# Changing a nanobody against acyl-CoA dehydrogenase family member 11

The target is acyl-CoA dehydrogenase family member 11 from Anthozoa.

Target sequence: MDTSEVRAEHKFDRIALDKYLARHLRGYPSNSNENLVVRQYRHGQSNPTFYMRKGSQEFVMRKKPPGKLLRHAHQVEREFDFTEALHKVGFPVATPLHLCQDVSVVGTEFYIMEHVQV

Starting nanobody, numbered sequentially along the chain: QVQLVETGGGLVQAGGSLRLSCAASGSTSSIVLMGWFRQAPGKEREFVATIPRKTDKTYYADSVKGRFTISRDNGKNMVYLQMHSLKPEDTAIYYCAAMVEIDPGFGIYSMYWGQGTQVTVSS

Computed backbone of the complex, before any changes:
């Protein structure tokens, strides 16, 4: 409900991302007959956040914003590591699945976590 | 938006005590936990302690267990870190953090950080 199409300033190469996830994300569908669906969450975040679906598998991606040094902008690596630490101590956070620091995939660093339904 | 302001940092001798405070303001109803992280010079930011909004269960890094106590003030969106038996290796910038639930149906969280307060423990 709170998603839109990807904003113009946050667009990225979906084909490159799809190929990357097929190689690096456990359980990601390799079937070329299904497209990677990407929608962007509307809420005001310092790090852009995307709902993703391929076949029946759902994920969330958070990425570093493009180009610009922002006040208090935090590296997504640190967010991923803190989320892992909280997960290990039993705090109920969405399971972090993968961190990518290769900027050639979507332009900036990102991480993937489980999509959690309530 | 959530804003976090830390206070209570300073210089203290080894074996001493300090109490850090963090005030949260803005859109605080979506906060699901508050906590403390720290960063020593040349090191990565590390977890110290956290307390969820809904429970009194506290969580600590092993390096501070038994010496630090996290608590919160009911209804004021305050979190505190009481530090005892301080050691030089506790010297760091201490950051308050808040985890905010952004979309309850999807389990998505954002983290907000204060600007930090310096704690210096001299030997």
């Amino acid at each position: 409900m709170d998603t839109s199409e990807v904003r113009a300033e946050h667009k990225f190469d979906r084909i490159a991302l799809d190929k990357y996830l097929a190689r690096h994300l456990r359980g990601y569908p390799s079937n070329s007959n299904e497209n990677l669906v990407v929608r962007q969450y509307r809420h005001g975040q310092s790090n852009p956040t995307f709902y993703m679906r391929k076949g029946s598998q759902e994920f969330v991606m958070r990425k570093k914003p493009p180009g610009k040094l922002l006040r208090h902008a935090h590296q997504v690596e640190r967010e991923f590591d803190f989320t892992e630490a909280l997960h290990k101590v039993g705090f109920p956070v969405a399971t972090p699945l993968h961190l990518c620091q290769d900027v050639s995939v979507v332009g900036t660093e990102f991480y993937i976590m489980e999509h959690v339904q309530v | 938006q959530v804003q976090l302001v830390e206070t209570g940092g300073g210089l203290v001798q080894a074996g001493g005590s300090l109490r850090l405070s963090c005030a949260a303001s803005g859109s605080t109803s979506s906060i699901v936990l508050m906590g403390w992280f720290r960063q020593a010079p040349g090191k990565e930011r590390e977890f110290v302690a956290t307390i969820p909004r809904k429970t009194d269960k506290t969580y600590y890094a092993d390096s501070v267990k038994g010496r630090f106590t996290i608590s919160r003030d009911n209804g004021k969106n305050m979190v505190y870190l009481q530090m005892h038996s301080l050691k030089p290796e506790d010297t760091a910038i201490y950051y308050c953090a808040a985890m905010v639930e952004i979309d309850p149906g999807f389990g998505i969280y954002s983290m907000y950080w204060g600007q930090g307060t310096q704690v210096t423990v001299s030997s």

All structures and binding effects here are computational predictions, and none has been measured.

## Mutant 1: G105T

Following G105T, the binder is predicted to bind about as strongly as before. The change replaces a flexible glycine in CDR3, the third binding loop, with a small, branched, polar residue. Neither version can be placed reliably on the target, so there are no contacts to compare. The starting sequence remains the working design.

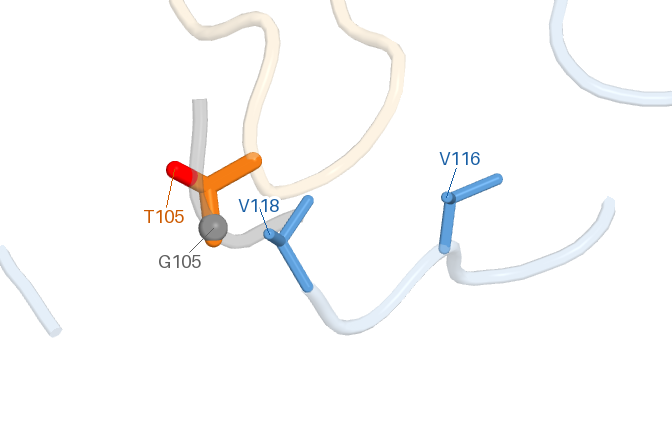
G105T near target Val116 and Val118, with the old side chain in gray, the new one in orange and target residues in blue. In every panel, a dashed line is a polar contact in that particular model; some don't hold up in repeat predictions, and the text doesn't count them.

## Mutant 2: I102L and F106A

Adding I102L and F106A should make little difference to predicted binding. Both lie in CDR3: one moves the branch of a hydrophobic side chain, and the other removes an aromatic ring. The binder's placement is still uncertain, so this tie says little about what either residue could do in a settled interface. Neither change is kept.

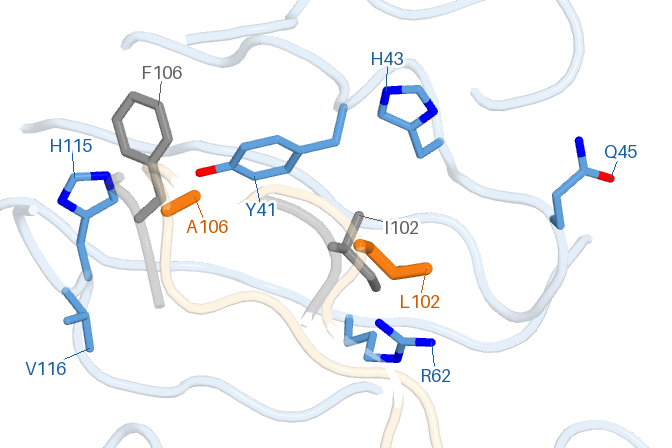
I102L and F106A with target Tyr41, His43, Gln45, Arg62, His115 and Val116.

## Mutant 3: I102Y

Incorporating I102Y is not expected to alter affinity appreciably. Tyrosine offers this CDR3 position a ring and a hydroxyl, but no dependable binding geometry emerges. The working design keeps Ile102.

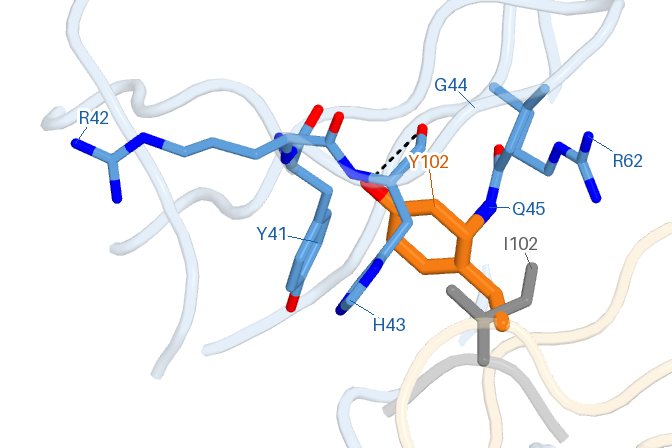
I102Y with target Tyr41, Arg42, His43, Gly44, Gln45 and Arg62.

## Mutant 4: Y109G

Y109G in the binder leaves predicted binding about as it is. Trading tyrosine for glycine removes a large side chain and allows the CDR3 backbone more freedom. With the complex poorly defined before and after, no lost contact can be identified, and Tyr109 stays.

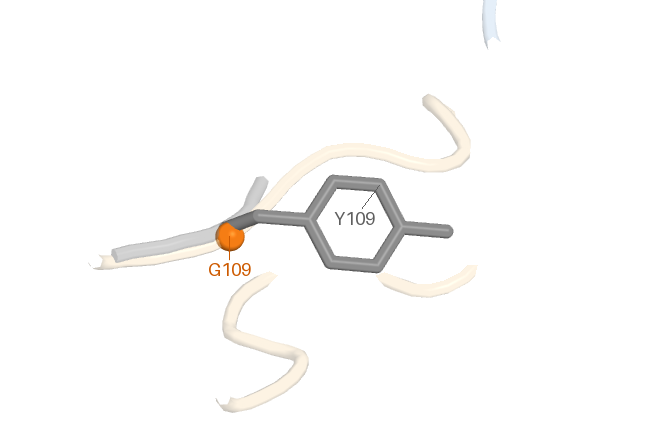
Y109G with the old binder laid onto the new pose and no target residue near enough to draw.

## Mutant 5: Y109D

The modelled effect of Y109D is binding comparable to that of the working design. A short, negatively charged side chain at this CDR3 position does no more than glycine to settle where the binder sits. The change is set aside.

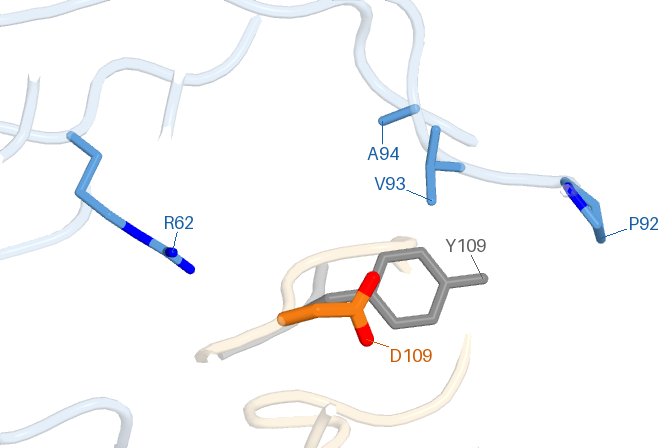
Y109D with target Arg62, Pro92, Val93 and Ala94.

## Mutant 6: G105Y

Against the working design, G105Y is predicted to be roughly equivalent. Like threonine before it, a bulky aromatic in place of this CDR3 glycine leaves the docking unresolved. The starting sequence carries on unchanged.

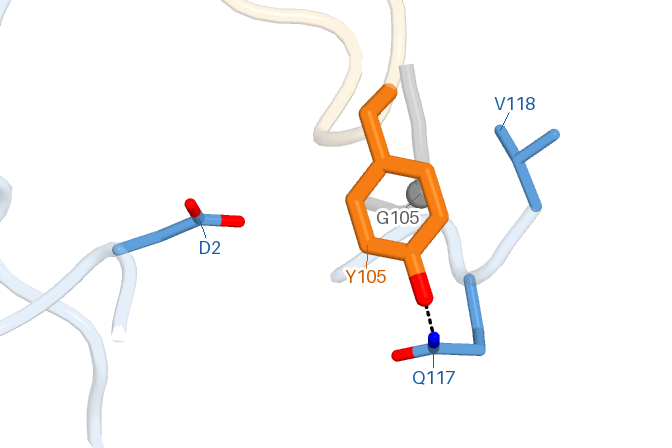
G105Y with target Asp2, Gln117 and Val118.

## Mutant 7: A98M and M111F

Following A98M and M111F, the binder is predicted to bind more strongly. It also takes up a well-defined position on the target for the first time. The changes sit at opposite ends of CDR3: the new Phe111 rests against Glu79 and Phe82 on a target helix, while Met98 only grazes Phe82.

A rigid phenyl ring can pack well against another ring and against the carbon stem of a glutamate, which makes Phe111 a plausible anchor. However, Met98 could help by supporting the base of the loop, and the pair cannot be separated here. Both enter the working design.

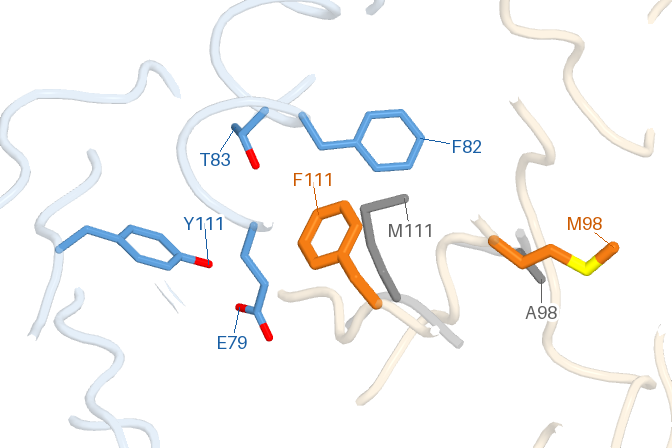
A98M and M111F with target Glu79, Phe82, Thr83 and Tyr111.

## Mutant 8: I108E

Adding I108E is expected to make binding weaker. In the working design, Ile108 of CDR3 lies against Tyr41 and Thr49 on the target's strands. With glutamate there, the binder no longer has a reliable placement. A likely reason is that a carboxylate is costly to take out of water, whereas isoleucine readily covers such a surface. Ile108 is retained.

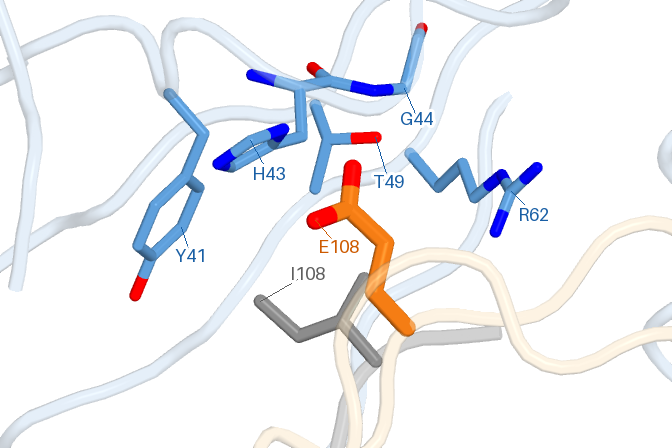
I108E with target Tyr41, His43, Gly44, Thr49 and Arg62.

## Mutant 9: G105R

Incorporating G105R is predicted to boost affinity greatly. Gly105 in CDR3 makes a main-chain hydrogen bond with the backbone of target Val118. Arginine preserves that bond and adds a salt bridge to target Asp2. Next door, binder Phe106 leaves target Met1 and settles against Asp2 and Gln117.

The gain may come from the charge pairing, the repacked neighbor or both. The earlier threonine and tyrosine changes at this position were made before the binder had a defined pose, so they are not a fair comparison with arginine. G105R is carried forward.

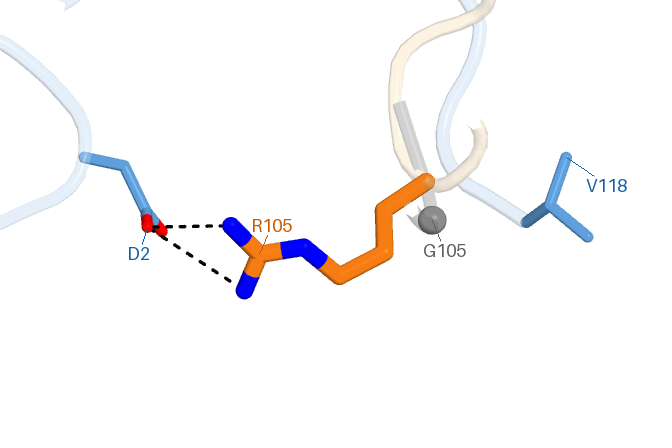
G105R with target Asp2 and Val118.

## Mutant 10: Y109N

Y109N in the binder leaves computed binding essentially unchanged. Tyrosine and asparagine both hydrogen-bond to target Arg62 through the CDR3 backbone, which may explain why the side chain can be exchanged.

Elsewhere, binder Pro52 loses its packing with target Phe91, as does binder Met99 with target Leu86. Binder Asp103 is also no longer close to the similarly charged target Asp2, so relief of that repulsion could offset the losses. With no clear gain, the working design keeps Tyr109.

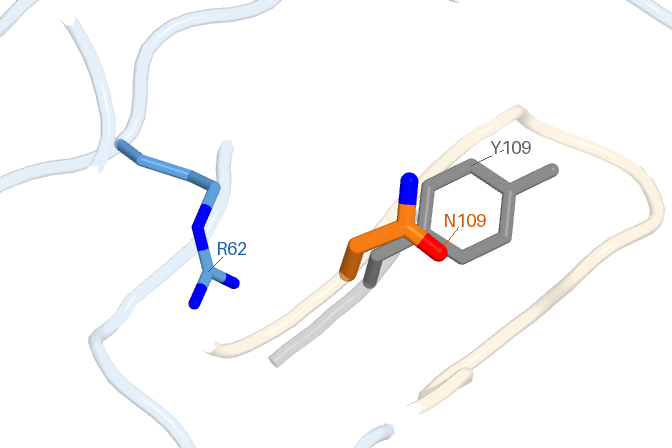
Y109N with target Arg62.

## Mutant 11: Y59F and F106S

The predicted effect of Y59F with F106S is greatly reduced binding relative to the working design. In CDR2, Phe59 touches target Val89 and Phe91 just as tyrosine does. In CDR3, Phe106 spans target Asp2, Tyr41 and Gln117, whereas serine reaches only Tyr41, to which it adds a hydrogen bond. The salt bridge from binder Arg105 to target Asp2 disappears, as does the unfavorable approach of binder Asp103 to the same residue.

These contacts point toward F106S, with a new hydrogen bond failing to repay the loss of a broad ring. That remains an inference, since the hydroxyl of binder Tyr59 is removed at the same time. Both changes are dropped.

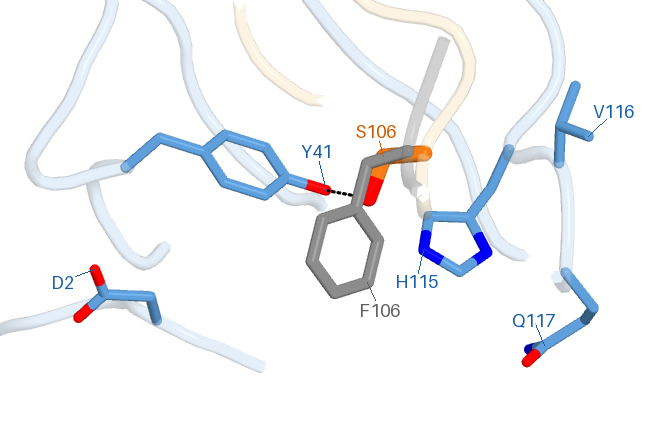
F106S with target Asp2, Tyr41, His115, Val116 and Gln117.

## Mutant 12: L33V and Y59D

Compared with the working design, L33V with Y59D gives weaker predicted binding. In CDR1, valine keeps leucine's contacts with target Phe82, Leu86 and Phe91. In CDR2, Asp59 still meets target Val89 but loses tyrosine's contact with Phe91.

Replacing a ring with a charge beside this hydrophobic patch is a plausible cause, although a cost from valine cannot be excluded. Neither change is adopted.

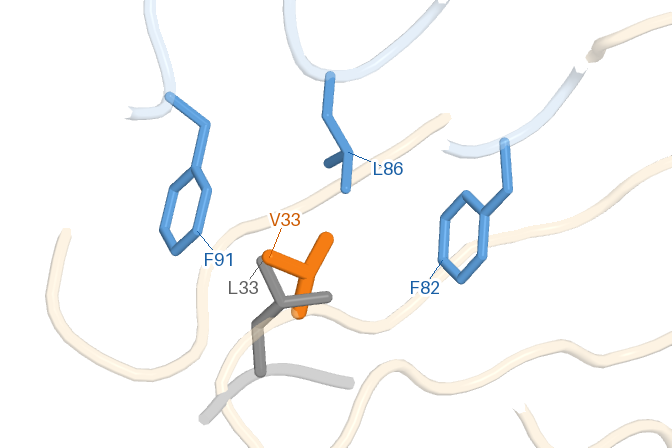
L33V with target Phe82, Leu86 and Phe91.

## Mutant 13: P104R

Following P104R, the binder is expected to bind more strongly. Both proline and arginine make only glancing contact with target Val118, so the contacts do not explain the gain. Releasing proline's constraint on the CDR3 backbone might help, as might the added positive charge. Arg104 joins the working design.

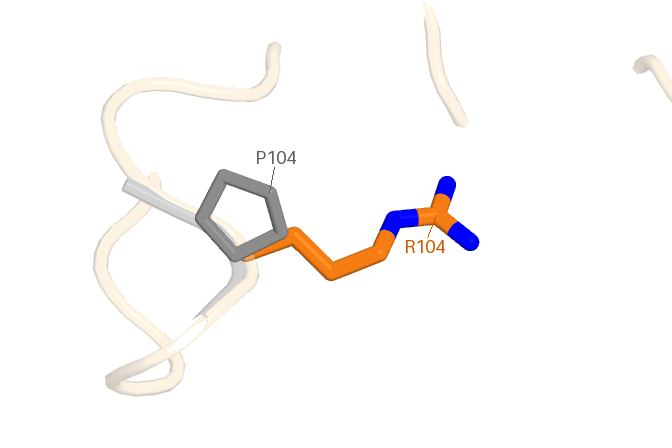
P104R, with no target residue close enough to be drawn.

## Mutant 14: R105W and F111G

Adding R105W and F111G should leave predicted binding much the same. Trp105 lies against target Met1 and Val118, giving up arginine's salt bridge to Asp2 and its backbone bond to Val118. Gly111 loses the ring's packing with target Glu79 and Phe82, and instead forms a backbone hydrogen bond to target Arg78.

The binder also docks differently. The tie therefore seems to reflect an alternative arrangement, and it does not show that these CDR3 side chains are dispensable in the existing one. Arg105 and Phe111 stay.

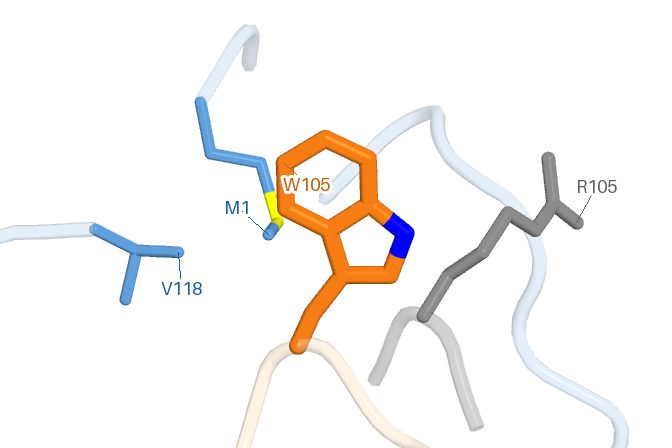
R105W with target Met1 and Val118, the old binder laid onto the new pose.

## Mutant 15: L33A

Incorporating L33A is predicted to boost affinity. Leu33 in CDR1 contacts target Phe82, Leu86 and Phe91, while alanine reaches only Phe91. The binder shifts, however, and new packing appears: framework Phe47 meets target Leu86, and CDR2 residues Thr50 and Tyr59 meet target Phe91 and Gly90, respectively.

The shift has costs. Binder Pro52 leaves target Phe91, binder Asp103 leaves target His43, and binder Arg105 loses its salt bridge to target Asp2. One reading is that alanine makes room for the surrounding surface to sit better against the target. Valine, tried only alongside Y59D, may have been too large to allow this. L33A is kept.

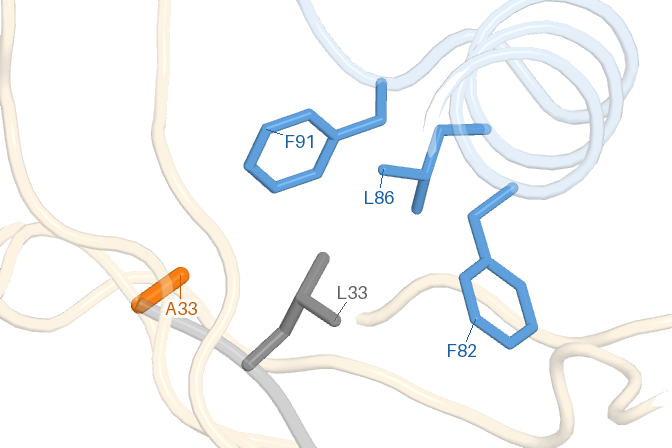
L33A with target Phe82, Leu86 and Phe91.

## Mutant 16: F106Y

F106Y in the binder leaves modelled binding about where it is. In the current pose, Phe106 of CDR3 lies along target His115, Val116 and Gln117, and tyrosine does the same. The shared ring appears to do the work, with no evident gain from the hydroxyl. The working design keeps Phe106.

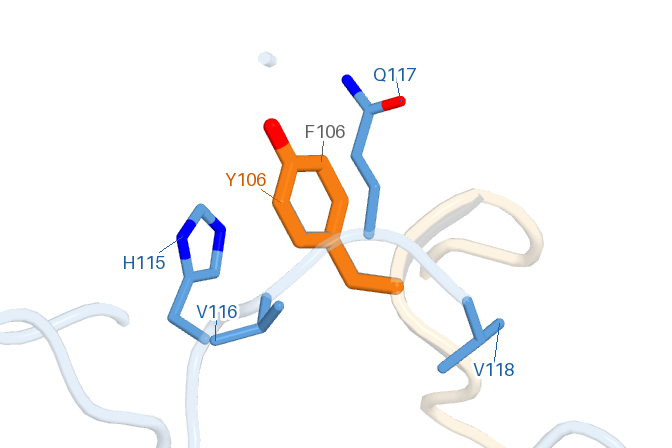
F106Y with target His115, Val116, Gln117 and Val118.

## The design with L33A, A98M, P104R, G105R and M111F

The best design overall is mutant 15, which carries all of these changes. It is predicted to bind far better than the starting nanobody, and its interface is modelled with confidence.

Final sequence: QVQLVETGGGLVQAGGSLRLSCAASGSTSSIVAMGWFRQAPGKEREFVATIPRKTDKTYYADSVKGRFTISRDNGKNMVYLQMHSLKPEDTAIYYCAMMVEIDRRFGIYSFYWGQGTQVTVSS

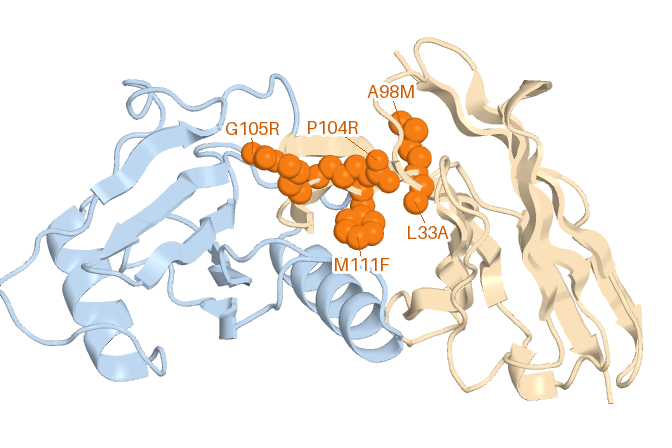
The whole final complex, with the target in pale blue, the binder in pale orange and side chains that differ from the start as orange spheres.

## What this target wants from a binder

The predictions favor broad hydrophobic cover over target Phe82, Ala85, Leu86, Val89 and Phe91. The binder supplies it with Phe111 and Met99 in CDR3, Tyr59 and Thr50 in CDR2, and the framework aromatics Phe37, Phe47 and Trp113. Most of these were never varied, so their roles rest on modelled contacts. At binder position 33, a small alanine is preferred to leucine, apparently because it lets its neighbors fit.

Along CDR3, the predictions favor a hydrophobic residue at 108, which ends up against target Val60, and an aromatic ring at 106, beside target His115 to Gln117. Binder Ile102 covers target Tyr41 and His43, while the backbones of binder Arg105, Gly107 and Tyr109 hydrogen-bond to target Val118, Ala94 and Arg62, respectively. Arginine is favored at binder positions 104 and 105, although neither forms a salt bridge in the final complex. Met98 is supported only as a partner to Phe111.

The predictions argue against glutamate at binder position 108 and, less certainly because each came with another change, against aspartate at 59 and serine at 106. The common thing to avoid appears to be replacing a well-packed hydrophobic or aromatic side chain with a charged or small polar one.